# A nanobody against a Mor family transcription activator

The surface this nanobody covers is mostly helical, with acidic and basic side chains set among hydrophobic ones. It belongs to a Mor transcription activator family protein from Pasteurellaceae, possibly a single domain of it. All structures and outcomes here come from modelling, and none has been checked by experiment.

Target: MGALILADVKKYLPEIVQDIAEIIGLENLENFLKQFGGVVFNFTKGKGYFPILEQTLGTELANKLQAYFSGEKNVYIPRCNVALRVLRNARIKADFDYYTQEQGLSARKTMLQLAPKYQLSDRALWQIIKDTR

Starting nanobody: QVQLVESGGGLAKPGGSLRLSCVATGTILSRFVTGWYRQAPGKDRELVAEIYRKGKPIYADSVKGRFTISRDDAKNAVYLQMSDLKSEDTAVYYCNIRNSLFGPGYEVNAKYWGQGTRVTVSS

A model of the two together, with the target as the first chain:
């Protein structure tokens, strides 16, 4: 999952988001973008943005981001909706392969596991699986 | 197989300087996030400095302005130049590499540590 997903998502990430991903890791990037995508952000250590950054990433990674951006203000964080969708769809594909190939479930029983997990319709899940097969 | 070998630790007086070296074999350092961490007796390991794949460094507040991290791609080595040393800098210093978004071996477990080099600052 990790290496192939990384290669696929890289081309949809603006340079600033690629830098952030290198600092906090891909596992934290999705939560960061969900929380801060589309926001003009201040990397200062004040009472405004830094506590929210700590809550999202933990103190160590929040400090690394603050240090990297040197407390810069008015930094626009791109939404990255395409990259987020690619990451989600890759996870759906990996889950589908896990349940059908390693757990031996039928495709239909697998979809019963995935629909509530991803909050997607059966039709949307089938389209994602067909597009990645 | 990846190996990281630190050197350059030792005894220093307050205000003194030391240069730590970390040489890697079995990989190319510039493909990773490379850094120095330290652990003082009875304390948790803490970040000292990291240098990212594109060469930009960051520093912990406690060492900013006194320590400089650098990377020599030709020697496959990372360095920590320590100046204006203080007793609080006494610790075992560890070289670390970890995945970057764009490096080879982007896998869950691509994180490597050296054995450490001891730095003692005493008056």
């Amino acid at each position: 999952m990790g290496a192939l997903i990384l290669a696929d998502v890289k081309k949809y990430l603006p340079e600033i988001v690629q830098d952030i991903a290198e600092i906090i890791g891909l596992e934290n990037l999705e939560n960061f973008l969900k929380q801060f995508g589309g926001v003009v952000f201040n990397f200062t250590k004040g009472k405004g943005y830094f506590p929210i950054l700590e809550q999202t990433l933990g103190t160590e990674l929040a400090n690394k981001l603050q240090a990297y951006f040197s407390g810069e203000k008015n930094v626009y964080i791109p939404r990255c909706n395409v990259a987020l969708r690619v990451l989600r769809n890759a996870r759906i594909k990996a889950d589908f392969d896990y349940y059908t190939q390693e757990q031996g479930l039928s495709a239909r029983k697998t979809m019963l596991q995935l629909a509530p997990k991803y909050q997607l319709s059966d039709r949307a899940l089938w389209q994602i699986i067909k597009d990645t097969r | 197989q990846v190996q990281l070998v630190e050197s350059g630790g030792g005894l220093a007086k307050p205000g003194g300087s030391l240069r730590l070296s970390c040489v890697a074999t079995g990989t190319i350092l510039s493909r990773f996030v490379t850094g120095w961490y330290r652990q003082a007796p009875g304390k948790d390991r803490e970040l000292v400095a990291e240098i990212y794949r594109k060469g930009k460094p960051i520093y912990a507040d406690s060492v900013k302005g006194r320590f400089t991290i650098s990377r020599d791609d030709a020697k496959n080595a990372v360095y920590l130049q320590m100046s204006d040393l203080k007793s609080e800098d006494t610790a075992v210093y560890y070289c670390n590499i970890r995945n970057s978004l764009f490096g080879p071996g982007y896998e869950v477990n691509a994180k490597y540590w050296g054995q450490g080099t001891r730095v003692t600052v005493s008056s």

Residues are numbered sequentially along each chain, not by an antibody scheme. Every swap is in the nanobody, and each mutant is built on and compared with the best design so far, called the reference.

## Lys54Glu, Arg98Thr, Leu101Glu, Tyr106Asn

In CDR2, Lys54 forms salt bridges with target Glu15 and Asp19. In CDR3, Arg98 hydrogen-bonds to the target backbone at Glu22 and Ile23, while Leu101 and Tyr106 share target Leu6. Predicted affinity decreases sharply, and no reliable pose emerges. Glutamate facing two acids is one plausible cause among several.

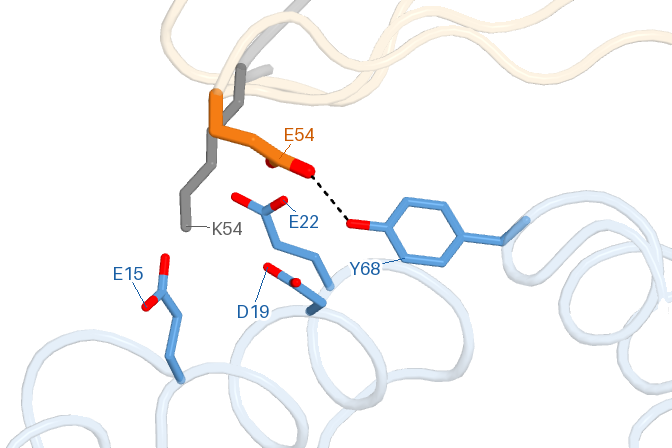
Lys54Glu beside target Glu15 and Asp19, with the old side chain gray, the new one orange and target residues blue. In every panel, a dashed line is a polar contact in that particular model; the text goes by what most predictions agree on, which may be fewer bonds.

## Tyr52Arg

Tyr52 rests against target Glu22, Ile23 and Tyr68. This mutant comes out far behind in the prediction, with its placement uncertain. Arginine could pair with the glutamate, but probably cannot replace the ring's broad packing surface.

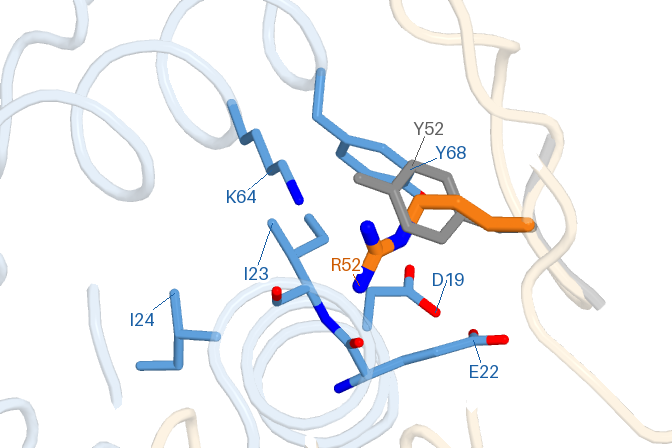
Tyr52Arg overlaid on the reference pose, near target Glu22, Ile23 and Tyr68.

## Lys54Thr

Here only the lysine bridging target Glu15 and Asp19 changes. The modelled interaction gets weaker. Threonine merely grazes target Tyr68, and the lost charge pairing likely outweighs a new contact between nanobody Leu101 and target Gly25.

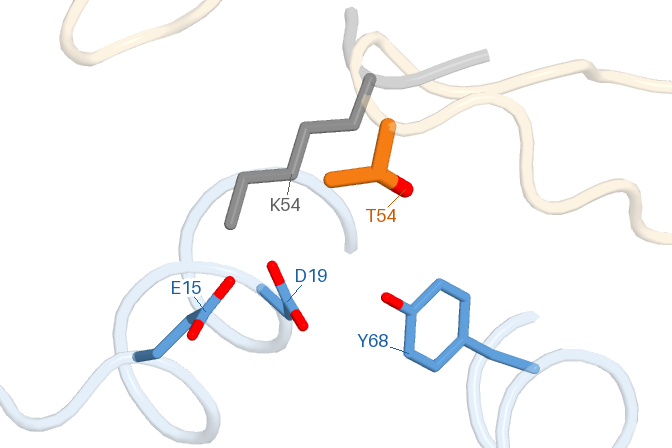
Lys54Thr with target Glu15, Asp19 and Tyr68.

## Phe102Ala

Phe102 lies against target Lys10 and Gln18. Predicted affinity increases, making this mutant the reference. Alanine has no lasting contact, but the pose shifts: nanobody Asn99 and Leu101 engage target Glu22, and nanobody Glu50 packs against target Lys64. Removing the ring may let the loop settle better.

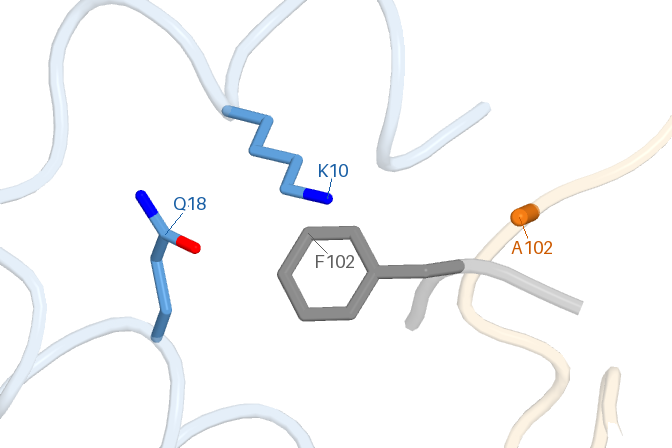
Phe102Ala with target Lys10 and Gln18.

## Arg53Tyr, Arg98Gln, Tyr106Asp, Asn109Ser

Arg53 holds target Glu22 through a backbone hydrogen bond, though it sits near the like-charged target Lys10. Arg98, Tyr106 and Asn109 now meet target Ile23, Ile5 and Glu27, respectively. The mutant falls behind in the prediction. Tyr53 packs against target Leu6 and Glu22, but the other new residues make little contact, and lost hydrogen bonds may explain the decline.

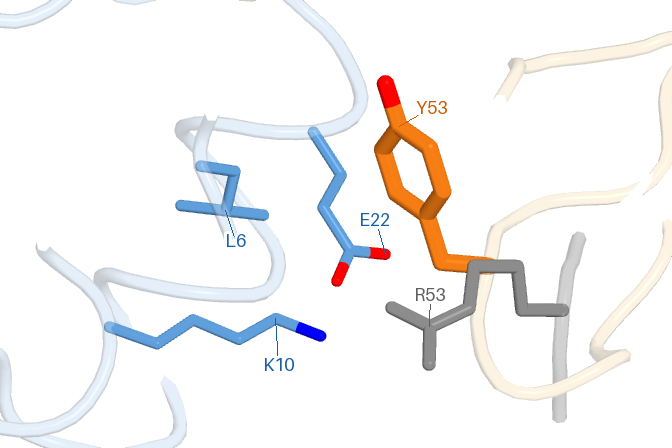
Arg53Tyr with target Leu6, Lys10 and Glu22.

## Lys54Ala, Ile58Pro, Tyr106Phe

Lys54 supplies its salt bridges, Ile58 sits against target Lys64, Ala67 and Tyr68, and Tyr106 touches target Ile5. The modelled interaction gets much weaker, leaving no dependable pose. Alanine removes the charge and proline may distort the strand, though their effects cannot be separated.

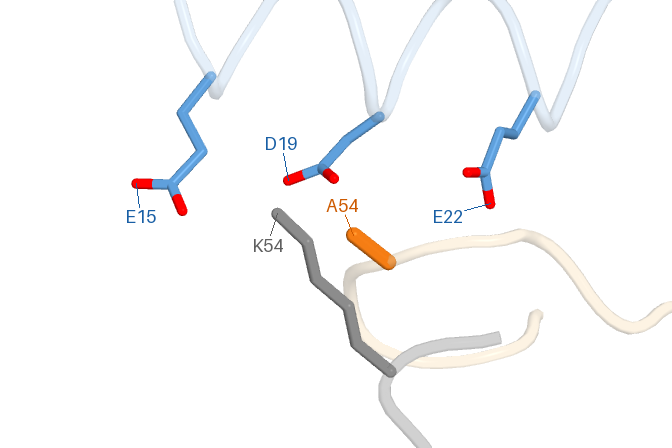
Lys54Ala with target Glu15, Asp19 and Glu22.

## Arg98Tyr

Arg98 bonds to the backbone of target Ile23 while carrying a positive charge close to target Lys64. Predicted affinity decreases. Tyrosine hydrogen-bonds to that lysine, but the pose moves, and nanobody Asn99 and Val108 lose their contacts. In this loop, relieving the repulsion apparently does not repay the rearrangement.

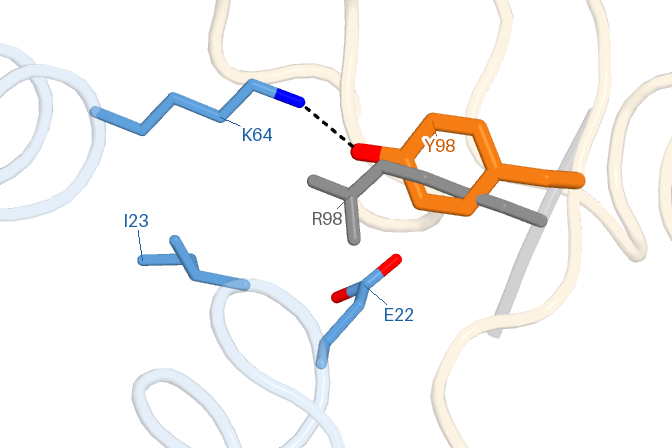
Arg98Tyr with target Glu22, Ile23 and Lys64.

## Lys54His, Tyr59Lys, Asn99Tyr, Val108Tyr

Lys54 pairs with the target's acids, Asn99 bonds to the backbone of target Glu22, and Val108 touches target Leu26; Tyr59 has no regular partner. The prediction puts this mutant far behind, without a trustworthy pose. Histidine is a short, mostly neutral substitute for lysine, and the new tyrosines may crowd CDR3.

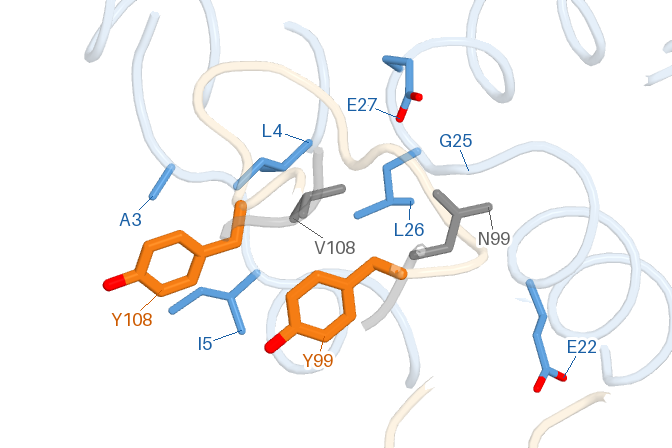
Val108Tyr and Asn99Tyr overlaid on the reference pose, near target Ile5, Glu22 and Leu26.

## Tyr52Asn, Arg53Asp, Lys54His, Leu101Phe

The three CDR2 residues together cover target Glu15, Asp19, Glu22, Ile23 and Tyr68, while Leu101 touches target Leu6 and Glu22. Predicted affinity decreases steeply, and no convincing complex forms. Stripping CDR2 of its ring and positive charges could account for this, so little is learned about Phe101.

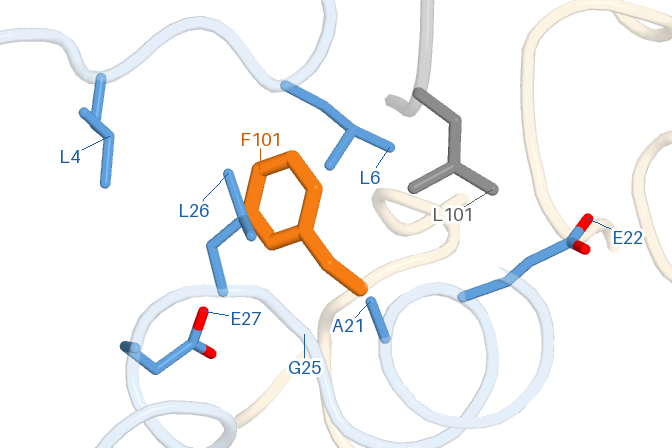
Leu101Phe overlaid on the reference pose, near target Leu6, Ala21 and Leu26.

## Val33Thr, Arg53Ser, Leu101Phe, Val108Glu

Val33, Arg53 and Leu101 all touch target Glu22, and Val108 meets target Leu26. Predicted affinity is essentially unchanged, so the reference stays. In a shifted pose, Thr33 and Ser53 hydrogen-bond to target Glu22, Phe101 extends to target Ala21 and Leu26, and Glu108 loses contact. Gains and losses may cancel.

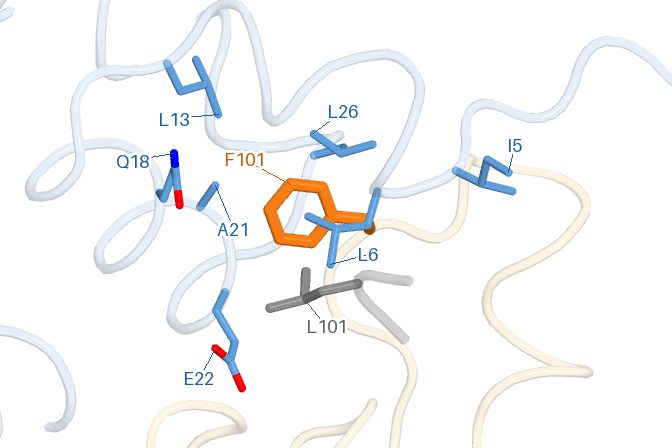
Leu101Phe near target Leu6, Ala21, Glu22 and Leu26, with the old nanobody overlaid on the new pose.

## Arg53His, Arg98Met, Tyr106Ser

These positions contact target Glu22, the Ile23 backbone and Ile5, respectively. The modelled interaction weakens. His53 adds a hydrogen bond to target Glu22, but Met98 and Ser106 only brush the target, and their poorer contact may outweigh it.

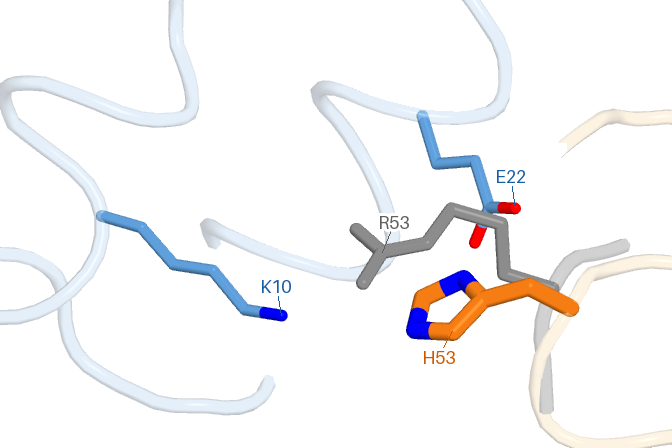
Arg53His with target Lys10 and Glu22.

## Glu50Tyr, Leu101His, Tyr106Trp

Glu50 forms a salt bridge with target Lys64, while Leu101 and Tyr106 cover target Leu6 and Ile5. This combination comes out far behind in the prediction and has no credible pose. Losing the bridge is a likely contributor, as is putting polar histidine against a hydrophobic patch.

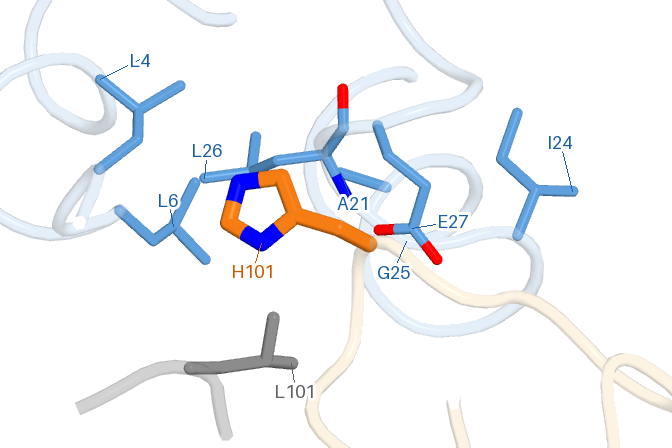
Leu101His overlaid on the reference pose, near target Leu6, Ala21 and Leu26.

## Tyr52Arg, Ile58Leu, Tyr59His, Leu101Asn

Tyr52 and Ile58 both lean on target Tyr68, Leu101 touches target Leu6 and Glu22, and Tyr59 has no stable contact. Predicted affinity decreases greatly, with the pose unresolved. Tyr52Arg does this alone, so the other swaps cannot be judged.

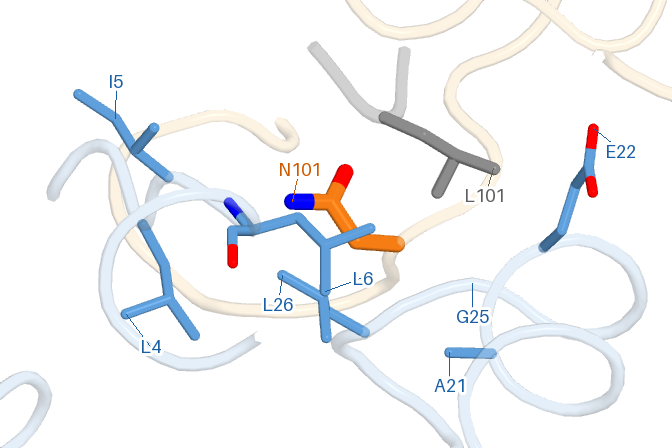
Leu101Asn overlaid on the reference pose, near target Leu6, Ala21 and Glu22.

## Arg53Asn, Tyr59Trp, Tyr106Arg, Val108Phe

Arg53, Tyr106 and Val108 meet target Glu22, Ile5 and Leu26, respectively, while Tyr59 is unengaged. The result is a weaker modelled interaction. Asn53 keeps the backbone bond and Arg106 still reaches target Ile5, but both new rings only skim the surface. Reduced packing in the shifted pose may be responsible.

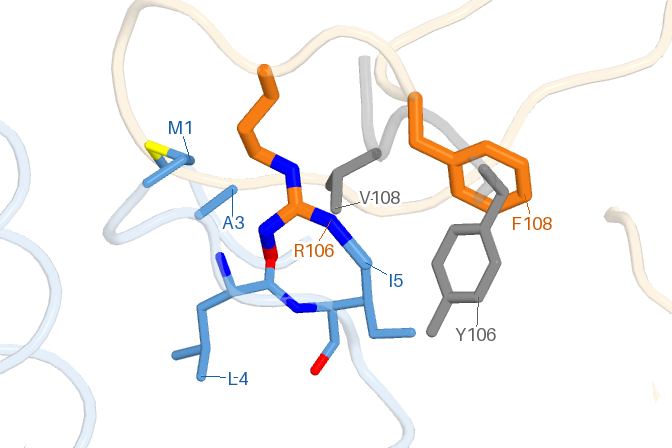
Val108Phe and Tyr106Arg near target Ala3, Leu4 and Ile5, with the old nanobody overlaid on the new pose.

## Ile58Val

Ile58 fits against target Lys64, Ala67 and Tyr68, and valine is one carbon smaller. Predicted affinity decreases sharply, and the model cannot place the nanobody reliably. A close fit may matter here, although the contacts do not explain so large an effect.

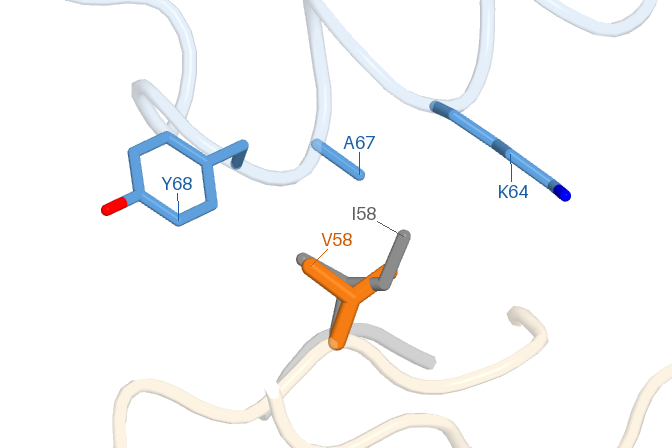
Ile58Val with target Lys64, Ala67 and Tyr68.

## Arg53Ser, Ser100Gly, Leu101Phe, Gly103Leu

Arg53 touches target Glu22 near Lys10, and Leu101 touches target Leu6 and Glu22; Ser100 and Gly103 have no consistent partners. The mutant comes out ahead in the prediction and becomes the reference.

As the pose shifts, Ser53 adds a hydrogen bond to target Glu22, and Gly100 bonds backbone to backbone with target Leu26. Phe101 spreads over target Leu6, Lys10, Gln18, Ala21, Glu22 and Leu26, while Leu103 reaches target Ile5. Wider packing and less charge repulsion probably help. Ser53 and Phe101 also appear in the mutant that shows no change, so their company seems to matter.

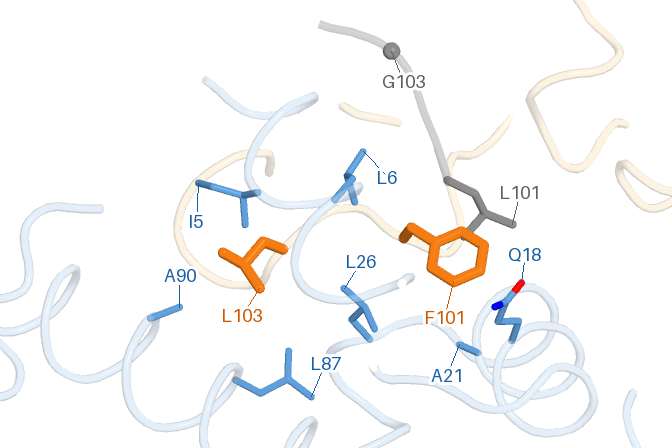
Leu101Phe and Gly103Leu with target Ile5, Leu6, Gln18, Ala21 and Leu26.

## Tyr52Pro

Tyr52 still spans target Glu22, Ile23 and Tyr68. The modelled interaction gets far weaker, and no clear pose remains. As with the other replacements here, losing the aromatic ring is the likely problem, and proline also constrains the backbone.

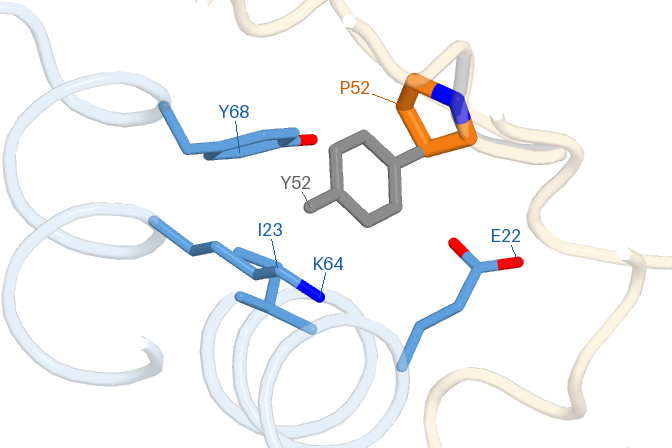
Tyr52Pro overlaid on the reference pose, near target Glu22, Ile23 and Tyr68.

## Val33Ala, Pro57Ala, Arg98Tyr

Val33 packs against target Glu22, Pro57 has no lasting contact, and Arg98 bonds to the target backbone at Glu22 and Ile23, near Lys64. Predicted affinity increases, and all three swaps are kept.

Ala33 makes a backbone hydrogen bond with target Glu22, while Ala57 stays unengaged. Nanobody Tyr98 now lies against target Gly25 and bonds to its backbone. Since Arg98Tyr alone lowers predicted affinity in the earlier reference, the remodelled CDR3 or the accompanying swaps may be what accommodates it.

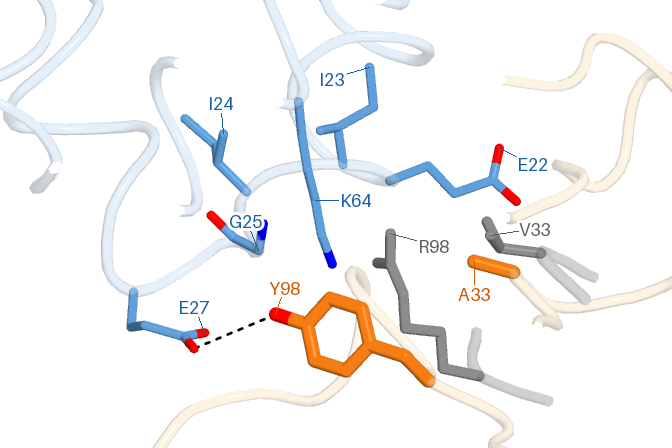
Arg98Tyr and Val33Ala with target Glu22, Ile23, Gly25 and Lys64.

## The resulting design

This last mutant is the best overall, far ahead of the start in the prediction, though its modelled interface is only moderately confident. It carries Val33Ala, Arg53Ser, Pro57Ala, Arg98Tyr, Ser100Gly, Leu101Phe, Phe102Ala and Gly103Leu.

Final nanobody: QVQLVESGGGLAKPGGSLRLSCVATGTILSRFATGWYRQAPGKDRELVAEIYSKGKAIYADSVKGRFTISRDDAKNAVYLQMSDLKSEDTAVYYCNIYNGFALPGYEVNAKYWGQGTRVTVSS

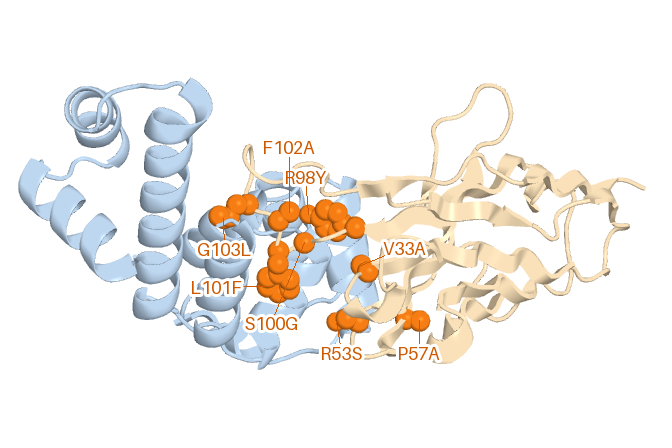
The final complex, with the target pale blue, the nanobody pale orange and the side chains changed from the start as orange spheres.

## What this target wants

The predictions favor a conserved CDR2 core: an aromatic Tyr52 over target Glu22, Ile23 and Tyr68, a positive Lys54 facing target Glu15 and Asp19, and Ile58 against target Lys64, Ala67 and Tyr68. Single swaps support each. Nanobody Glu50 supplies a negative partner for target Lys64, though it is never changed alone.

Around that core, the models favor small residues at nanobody positions 33 and 53 that hydrogen-bond to target Glu22. In CDR3 they favor a small Ala102, with Gly100 and Tyr98 meeting the target backbone at Leu26 and Gly25, and hydrophobic Phe101 and Leu103 covering target Ala21 and Ile5. Apart from Ala102, these gains are seen only in combination.

The changes to avoid, by these predictions, are removing the ring at nanobody position 52, losing the positive charge at 54 and trimming Ile58. Polar replacements at 101 also appear only in mutants with much lower predicted affinity, though always alongside other suspect swaps.